# A nanobody against a DUF1579 protein

The target is a DUF1579 domain-containing protein from Bacteroidota, and the sequence may represent just one domain. The binding site combines strands, carrying T55, T57, I68, F96 and M171, with loops that present D92, D119, E140 and S162. The binder is a 126-residue nanobody, numbered sequentially along its chain rather than by an antibody convention.

Target sequence: MKTMNSMRLGMMLAGMLLMTGLKPREVPFTPKRHTIPEAKRALATSIIGRWITQTTTVAKNGSPAKSIIGSDVYQWSPDGNFIVHTAYGIGDNGPFGAMEIIGYNPETGDFSSYNFNPDGTFNIDKLTISGNTWVWTGKEVRSTGTLSADRRTLTVKHEITSDGKHYEPHMNGLLTRGAEY

Starting nanobody: QVQLVESGGGLVQAGGSLRLSCAASGRTDSIKYMGWFRQAQGKEREFVATIRRSDGSTYYTNSVKGRFTISRDDATNTVYLQMNSLKPEDTAIYYCAASSSPLFFFLFDANAVRYWGQGTQVTVSS

The predicted pose of the binder on its target:
Amino acid sequence: MKTMNSMRLGMMLAGMLLMTGLKPREVPFTPKRHTIPEAKRALATSIIGRWITQTTTVAKNGSPAKSIIGSDVYQWSPDGNFIVHTAYGIGDNGPFGAMEIIGYNPETGDFSSYNFNPDGTFNIDKLTISGNTWVWTGKEVRSTGTLSADRRTLTVKHEITSDGKHYEPHMNGLLTRGAEY
Amino acid sequence: QVQLVESGGGLVQAGGSLRLSCAASGRTDSIKYMGWFRQAQGKEREFVATIRRSDGSTYYTNSVKGRFTISRDDATNTVYLQMNSLKPEDTAIYYCAASSSPLFFFLFDANAVRYWGQGTQVTVSS
Repeated sequence: MKTMNSMRLGMMLAGMLLMTGLKPREVPFTPKRHTIPEAKRALATSIIGRWITQTTTVAKNGSPAKSIIGSDVYQWSPDGNFIVHTAYGIGDNGPFGAMEIIGYNPETGDFSSYNFNPDGTFNIDKLTISGNTWVWTGKEVRSTGTLSADRRTLTVKHEITSDGKHYEPHMNGLLTRGAEY
Repeated sequence: QVQLVESGGGLVQAGGSLRLSCAASGRTDSIKYMGWFRQAQGKEREFVATIRRSDGSTYYTNSVKGRFTISRDDATNTVYLQMNSLKPEDTAIYYCAASSSPLFFFLFDANAVRYWGQGTQVTVSS
């Protein structure tokens, strides 16, 4: 039999389980679900929806601040275990898109943010949510979001670090809810 | 924590060439982009060219495309700007710039630059 192009086949290859040839082994399927505590789910749900985002650089070295407008959409996954975040905008080098997956980690009692960046890189941030405050902490960037009392505005400070201890202002975000349906 | 040192500036006739160098030292493992901005007398600092360390992708402002070439030497943490077919309007102080941020929206914005060099003067006489 001729080999299939692995890129065309893409998924669902039962390779290591094909000990007896090319047929996949039939196995009863019982998926494991992450159980997000009710209080944590309620906090995380506050970001769900469509946002219009203005991102503005912090002016420095005599250069004026510059802004771009983007779109951020947060949705629960169909199984309710993850938040799927898609981002779109137009930056200096053209249109960009990014994805974030937010999941609860029961071992830490906090969330993790899995980021797929426009340049093809990947990173994981710790995400803590306490009251109206959202903090993404990565290796080089810390982002602190404050949700307004009416839940229609999220103000974000993006800070950068070289040493993990000292942070400098870098950019600010203002997320405003888009039209609801 | 990162120092950038430029060299190679000078006076050149229109149509001539110069090559700028920028050596980075210190905690360079976090640098994502290295490149060049320039500032003409009485003007804002403007983007010229940059190179992404992860894959070598290059970006240029339109006025220098086809005339300027950015390149790198990762072993020495050095970037180069080869400037050909120089014009009087290329006269400026040229600054080496490095960004450590993964945020890509403002690649061409001076406010997104984390580290600057001291600058080197390029003067193109007609």

All structures and outcomes here are model predictions, untested by experiment. Each candidate carries one replacement in the binder and is compared with the current lead, initially the starting nanobody.

## The CDRs around D119, E140 and M171

R52T, in CDR2, is predicted to be harmful. The arginine only grazes target D119, yet with threonine the complex cannot be modelled with confidence. Losing a positive charge near the aspartate may matter, though so slight a contact explains little.

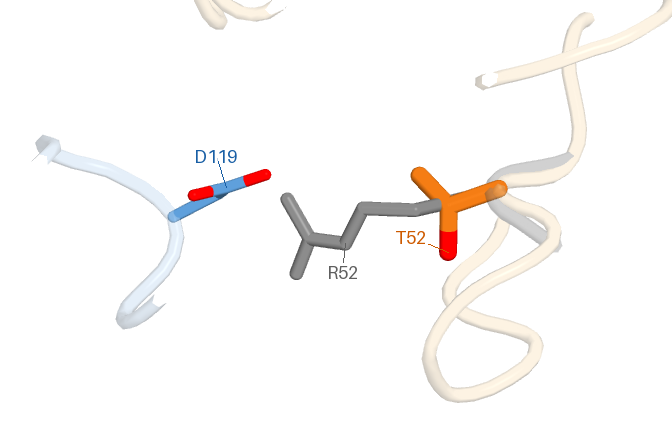
R52T overlaid on the earlier pose near D119, with the old side chain gray, the new one orange and target residues blue. Dashes in these pictures mark polar contacts in a single prediction; the discussion ignores those that don't recur across predictions.

K32Q, in CDR1, reduces predicted binding. The lysine has no persistent partner, and the glutamine version finds no reliable placement. The charge may help from a distance on this acidic part of the target.

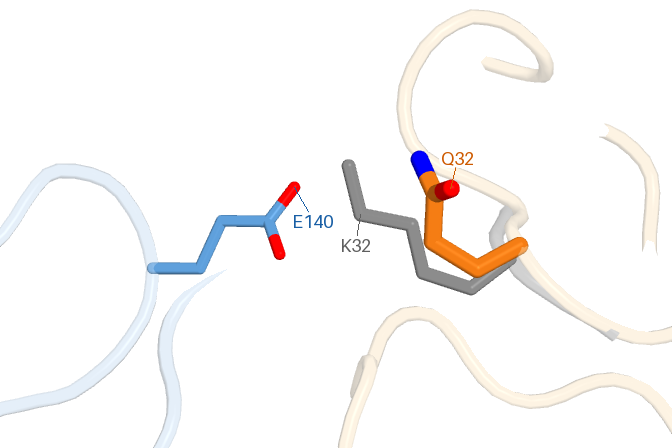
K32Q overlaid on the earlier pose, with target E140.

L103Q, in CDR3, is inferior by the score. Leucine rests against target M171, whereas glutamine leaves the binding geometry uncertain. A polar amide is probably a poor partner for the methionine.

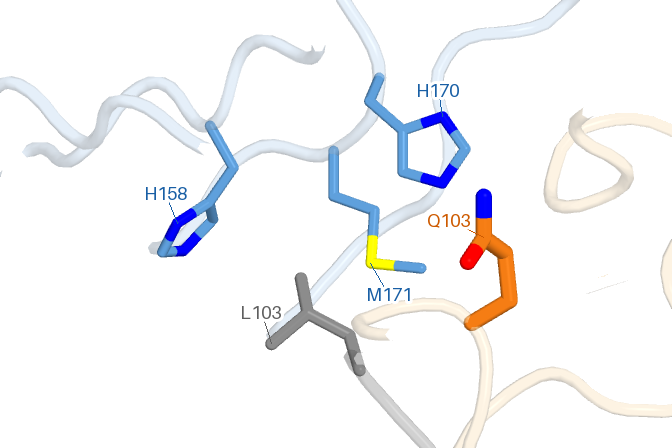
L103Q with target H158, H170 and M171.

S100H, also in CDR3, gives a predicted loss. Serine just brushes target E140, and histidine yields no convincing complex, perhaps because its ring needs more room.

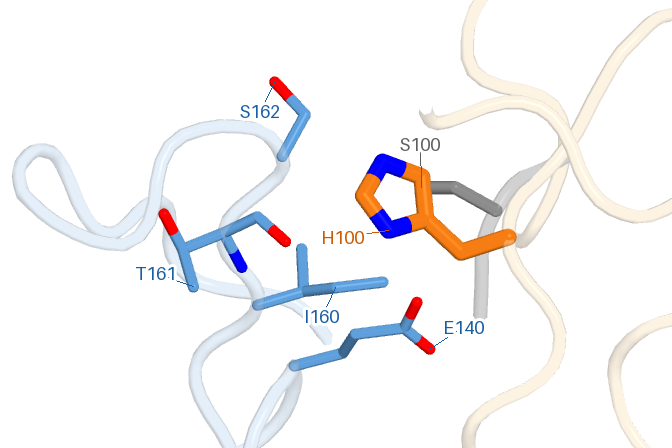
S100H with target E140, I160, T161 and S162.

K32R, in CDR1, greatly improves predicted binding. Where lysine has no steady contact, arginine forms a salt bridge with target D119 and a hydrogen bond to T121, probably thanks to its longer reach and broad guanidinium group. Elsewhere, binder R27 pairs with E140, S54 hydrogen-bonds to the D119 backbone, and L103 meets H158. This candidate becomes the current lead.

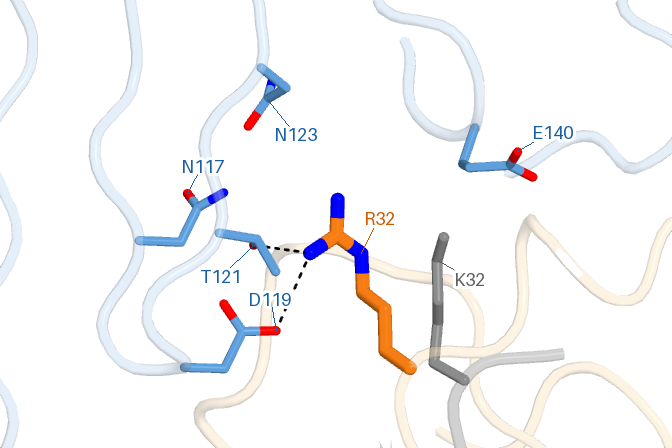
K32R with target N117, D119, T121, N123 and E140.

## CDR3 along the strands and neighbouring loops

F106L is predicted to weaken binding severely. The phenylalanine lies across target T55, T57, K66, S67, I68 and M171, and with leucine no dependable arrangement emerges. Hydrophobicity alone seems insufficient on a patch that suits a broad, flat ring.

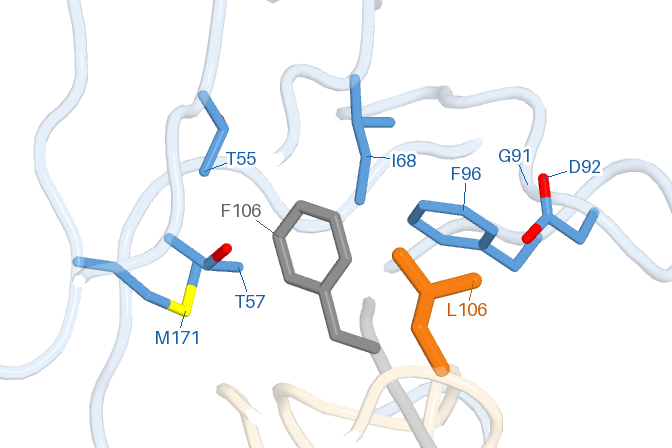
F106L with target T55, T57, I68, D92, F96 and M171.

R114Q is superior by the score. Arginine packs against target I160, hydrogen-bonds to S162 and forms a salt bridge with E168. Glutamine keeps the I160 and S162 contacts and trades the bridge for a hydrogen bond to the T161 backbone, while binder D29 loses its pairing with target K139. A neutral amide fitted to the backbone is apparently worth more here than those ion pairs. The current lead now carries K32R and R114Q.

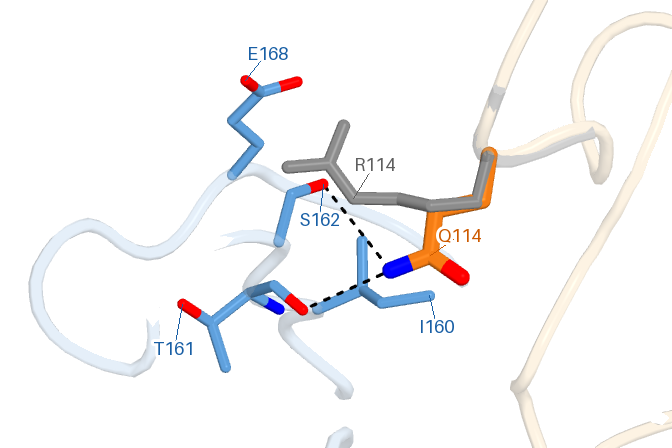
R114Q with target I160, T161, S162 and E168.

N111Y brings a large predicted loss. Asparagine nestles against target T57 through K60 and S63, hydrogen-bonding to the backbone of K60, S63 and P64. The tyrosine version has no trustworthy pose, plausibly because a bulky ring cannot reproduce that close polar fit.

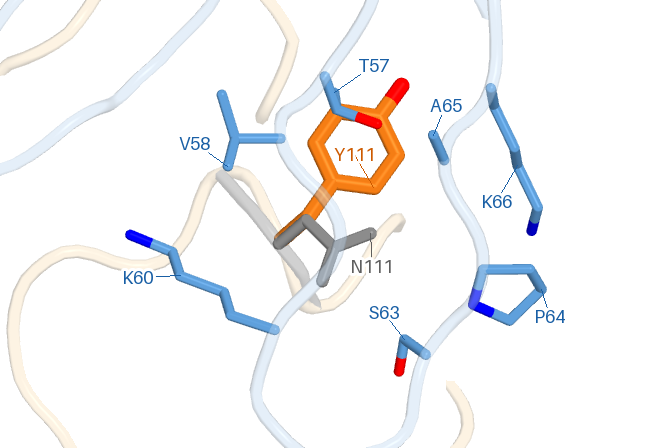
N111Y overlaid on the earlier pose, with target T57, V58, K60, S63, P64 and K66.

With F108V, predicted binding is sharply reduced. Phenylalanine covers target D92 and N93, and its backbone hydrogen-bonds to D92. Valine retains the D92 contacts and adds a backbone hydrogen bond to K66, but no longer covers N93. The bridge from binder R27 to E140 also disappears. The short side chain may leave this loop poorly supported.

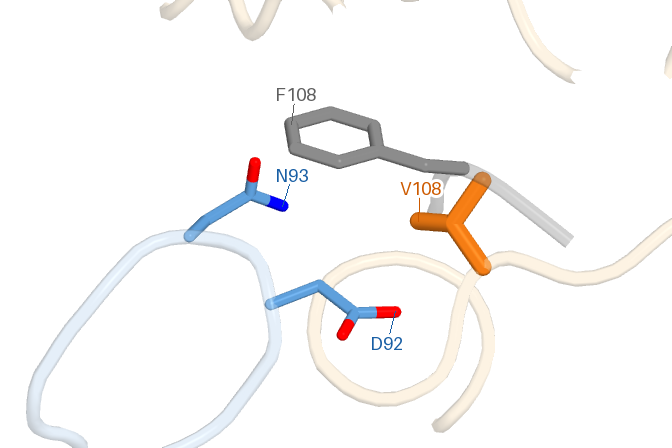
F108V with target D92 and N93.

S101T is predicted to be harmful. Serine sits against target H170 and hydrogen-bonds to it, whereas threonine contacts E140 and V141 instead. Binder P102 loses V141, and Q114 loses its hydrogen bond to S162, suggesting that even an extra methyl group displaces this stretch.

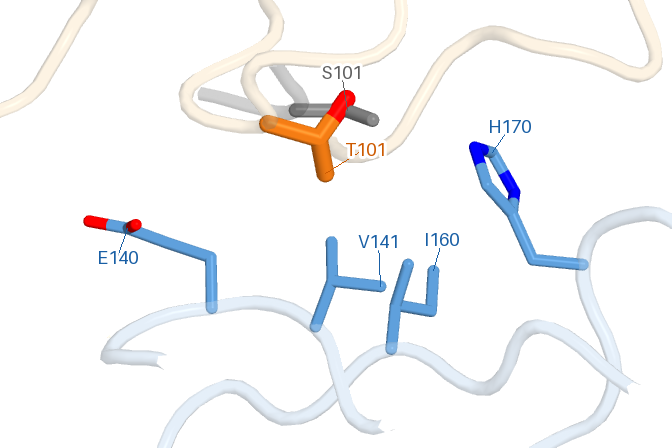
S101T with target E140, V141, I160 and H170.

F108L is inferior by the score. Leucine preserves the backbone hydrogen bond to target D92 and the packing on D92 and N93, so its own contacts do not explain the result. Binder E44 and F105 gain packing, while Q1, R27 and P102 lose their links to S162, E140 and V141, respectively. Leucine costs less than valine, consistent with bulk helping and the ring seating the binder best.

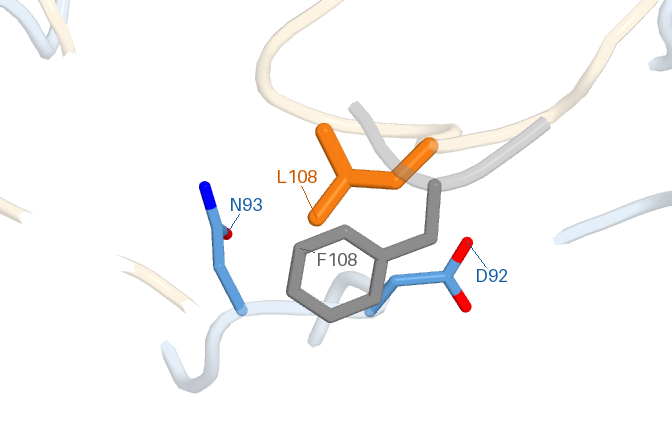
F108L with target D92 and N93.

A112Y is predicted to be very harmful. Alanine lies at the edge of contact with target H170 and M171, and tyrosine leaves the complex without a well-defined fit. What looks like spare space is probably too small for a ring.

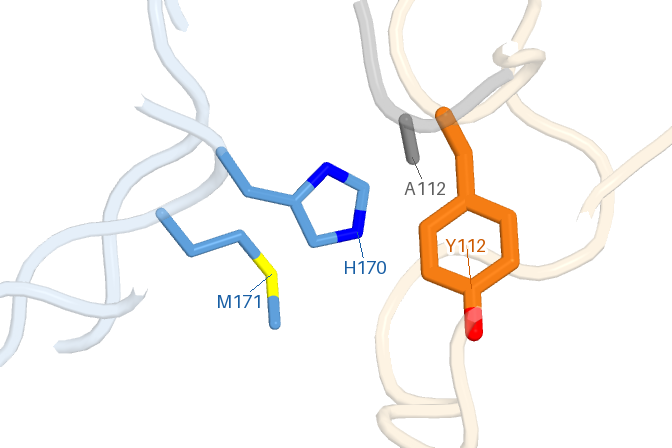
A112Y with target H170 and M171.

## The CDR1 edge and the CDR3 core

R27K, in CDR1, leaves predicted binding essentially unchanged. Arginine bridges to target E140 and hydrogen-bonds to the S162 backbone, but also lies near the like-charged K139. Lysine makes no lasting contact, so attraction and repulsion may roughly cancel. Losing this bridge is therefore unlikely to explain the position 108 results by itself. The current lead keeps arginine.

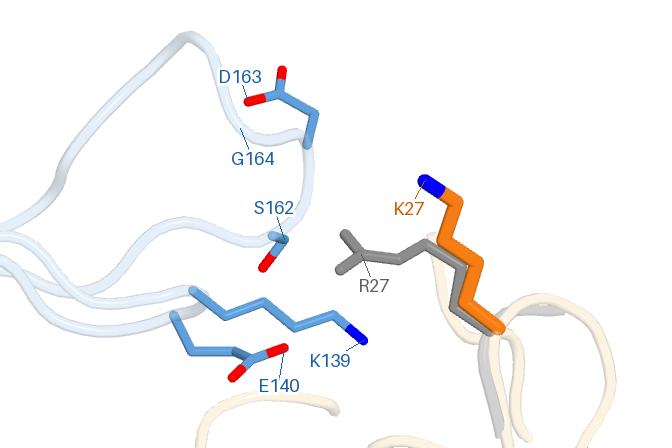
R27K with target K139, E140, S162, D163 and G164.

F106Y, in CDR3, causes a steep predicted loss. Tyrosine abandons the phenylalanine's patch around target T55, I68 and M171 for F96 and P118, with a backbone hydrogen bond to D92. Binder L107 takes over K66 and I68, while S100 and P102 lose E140 and V141. The original site appears unable to accommodate the added hydroxyl.

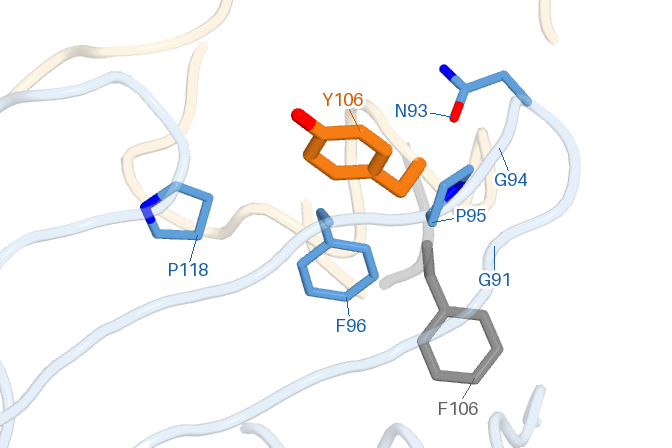
F106Y with target G91, N93, F96 and P118, the old binder overlaid on the new pose.

F106L, now in the background containing R114Q, is again far inferior by the score. This time a pose is obtained, with leucine touching only target I68 and F96 in place of the broad phenylalanine footprint. Binder F105 and L107 lose their backbone hydrogen bonds to D92, which suggests that the ring also holds its neighbours in register.

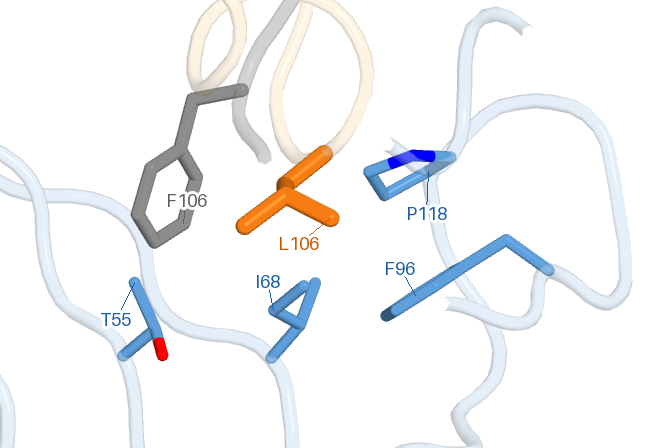
F106L with target T55, I68, F96 and P118, the old binder overlaid on the new pose.

## The rim near K139 and D119

D29T, in CDR1, is predicted to be harmless, though it offers no gain and is not carried forward. Aspartate by now only skims target K139, and threonine has no regular partner, so little seems to depend on this side chain.

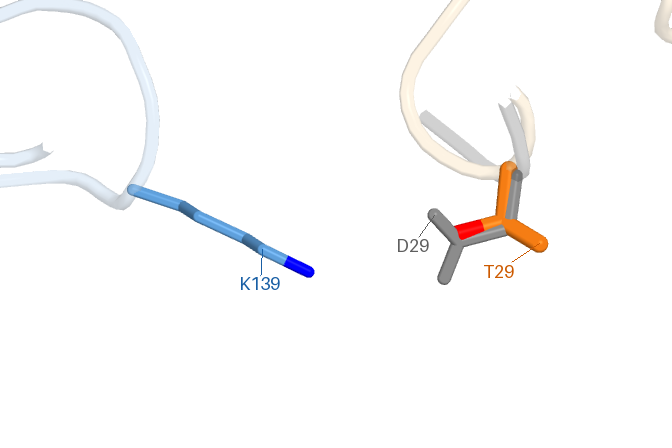
D29T with target K139.

R32K, restoring the original CDR1 residue, is predicted to weaken binding. Lysine keeps the hydrogen bond to target T121 but loses the salt bridge with D119. This supports the idea that arginine's shape matters along with its charge.

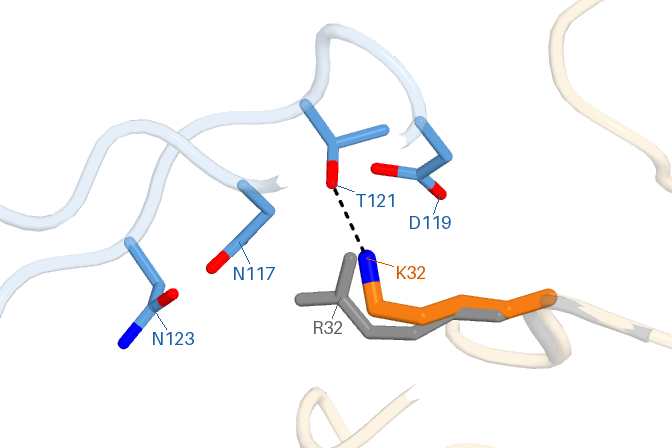
R32K with target N117, D119, T121 and N123.

F104T, in CDR3, gives a predicted gain and is kept. Phenylalanine packs against target P118 and makes a backbone hydrogen bond to N93, while threonine only lightly meets N93, P118 and D119. Binder S30 gains a hydrogen bond to E140, and F105 loses T55. The local contacts do not account for the improvement, though a smaller polar residue may let the binder settle better.

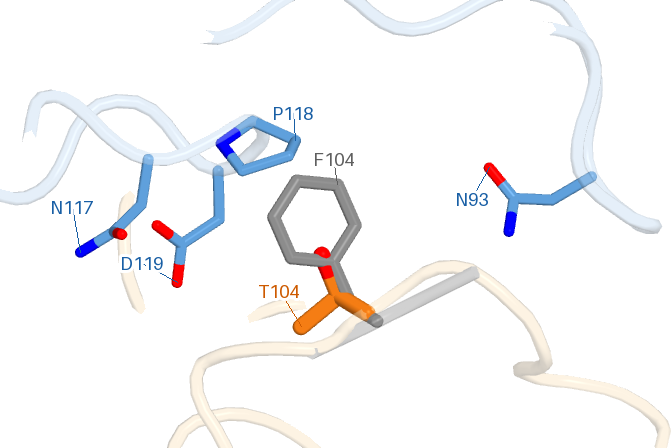
F104T with target N93, N117, P118 and D119.

## What the target wants

The best design combines K32R, R114Q and F104T. It is far superior to the start by the score, and its interface is modelled with confidence.

Final nanobody: QVQLVESGGGLVQAGGSLRLSCAASGRTDSIRYMGWFRQAQGKEREFVATIRRSDGSTYYTNSVKGRFTISRDDATNTVYLQMNSLKPEDTAIYYCAASSSPLTFFLFDANAVQYWGQGTQVTVSS

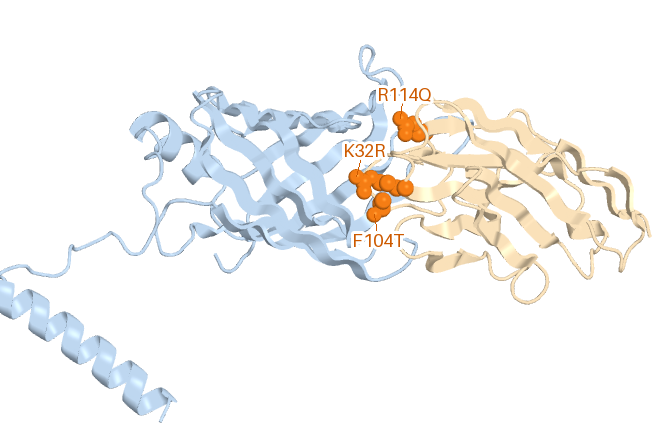
The final complex, with the target pale blue, the binder pale orange and the changed side chains as orange spheres.

The predictions favor a CDR3 anchored by F106 on the target's strands, with F108 over D92 and N93 and L103 against M171. Backbone hydrogen bonds from binder residues 105, 107 and 108 to target D92 accompany this core. Around it, they favor precise polar fits: R32 to D119 and T121, S101 to H170, N111 to the K60–P64 loop, and Q114 to T161 and S162. Arginine is preferred to threonine at binder position 52, and threonine to phenylalanine at 104, while 27 and 29 tolerate the replacements tried.

They argue against adding bulk at binder positions 100, 101, 111 and 112, making 103 polar, shrinking either ring at 106 or 108, or adding a hydroxyl at 106. Salt bridges need judging individually, since the one to target D119 accompanies a large predicted gain, while those to E140, E168 and K139 appear dispensable.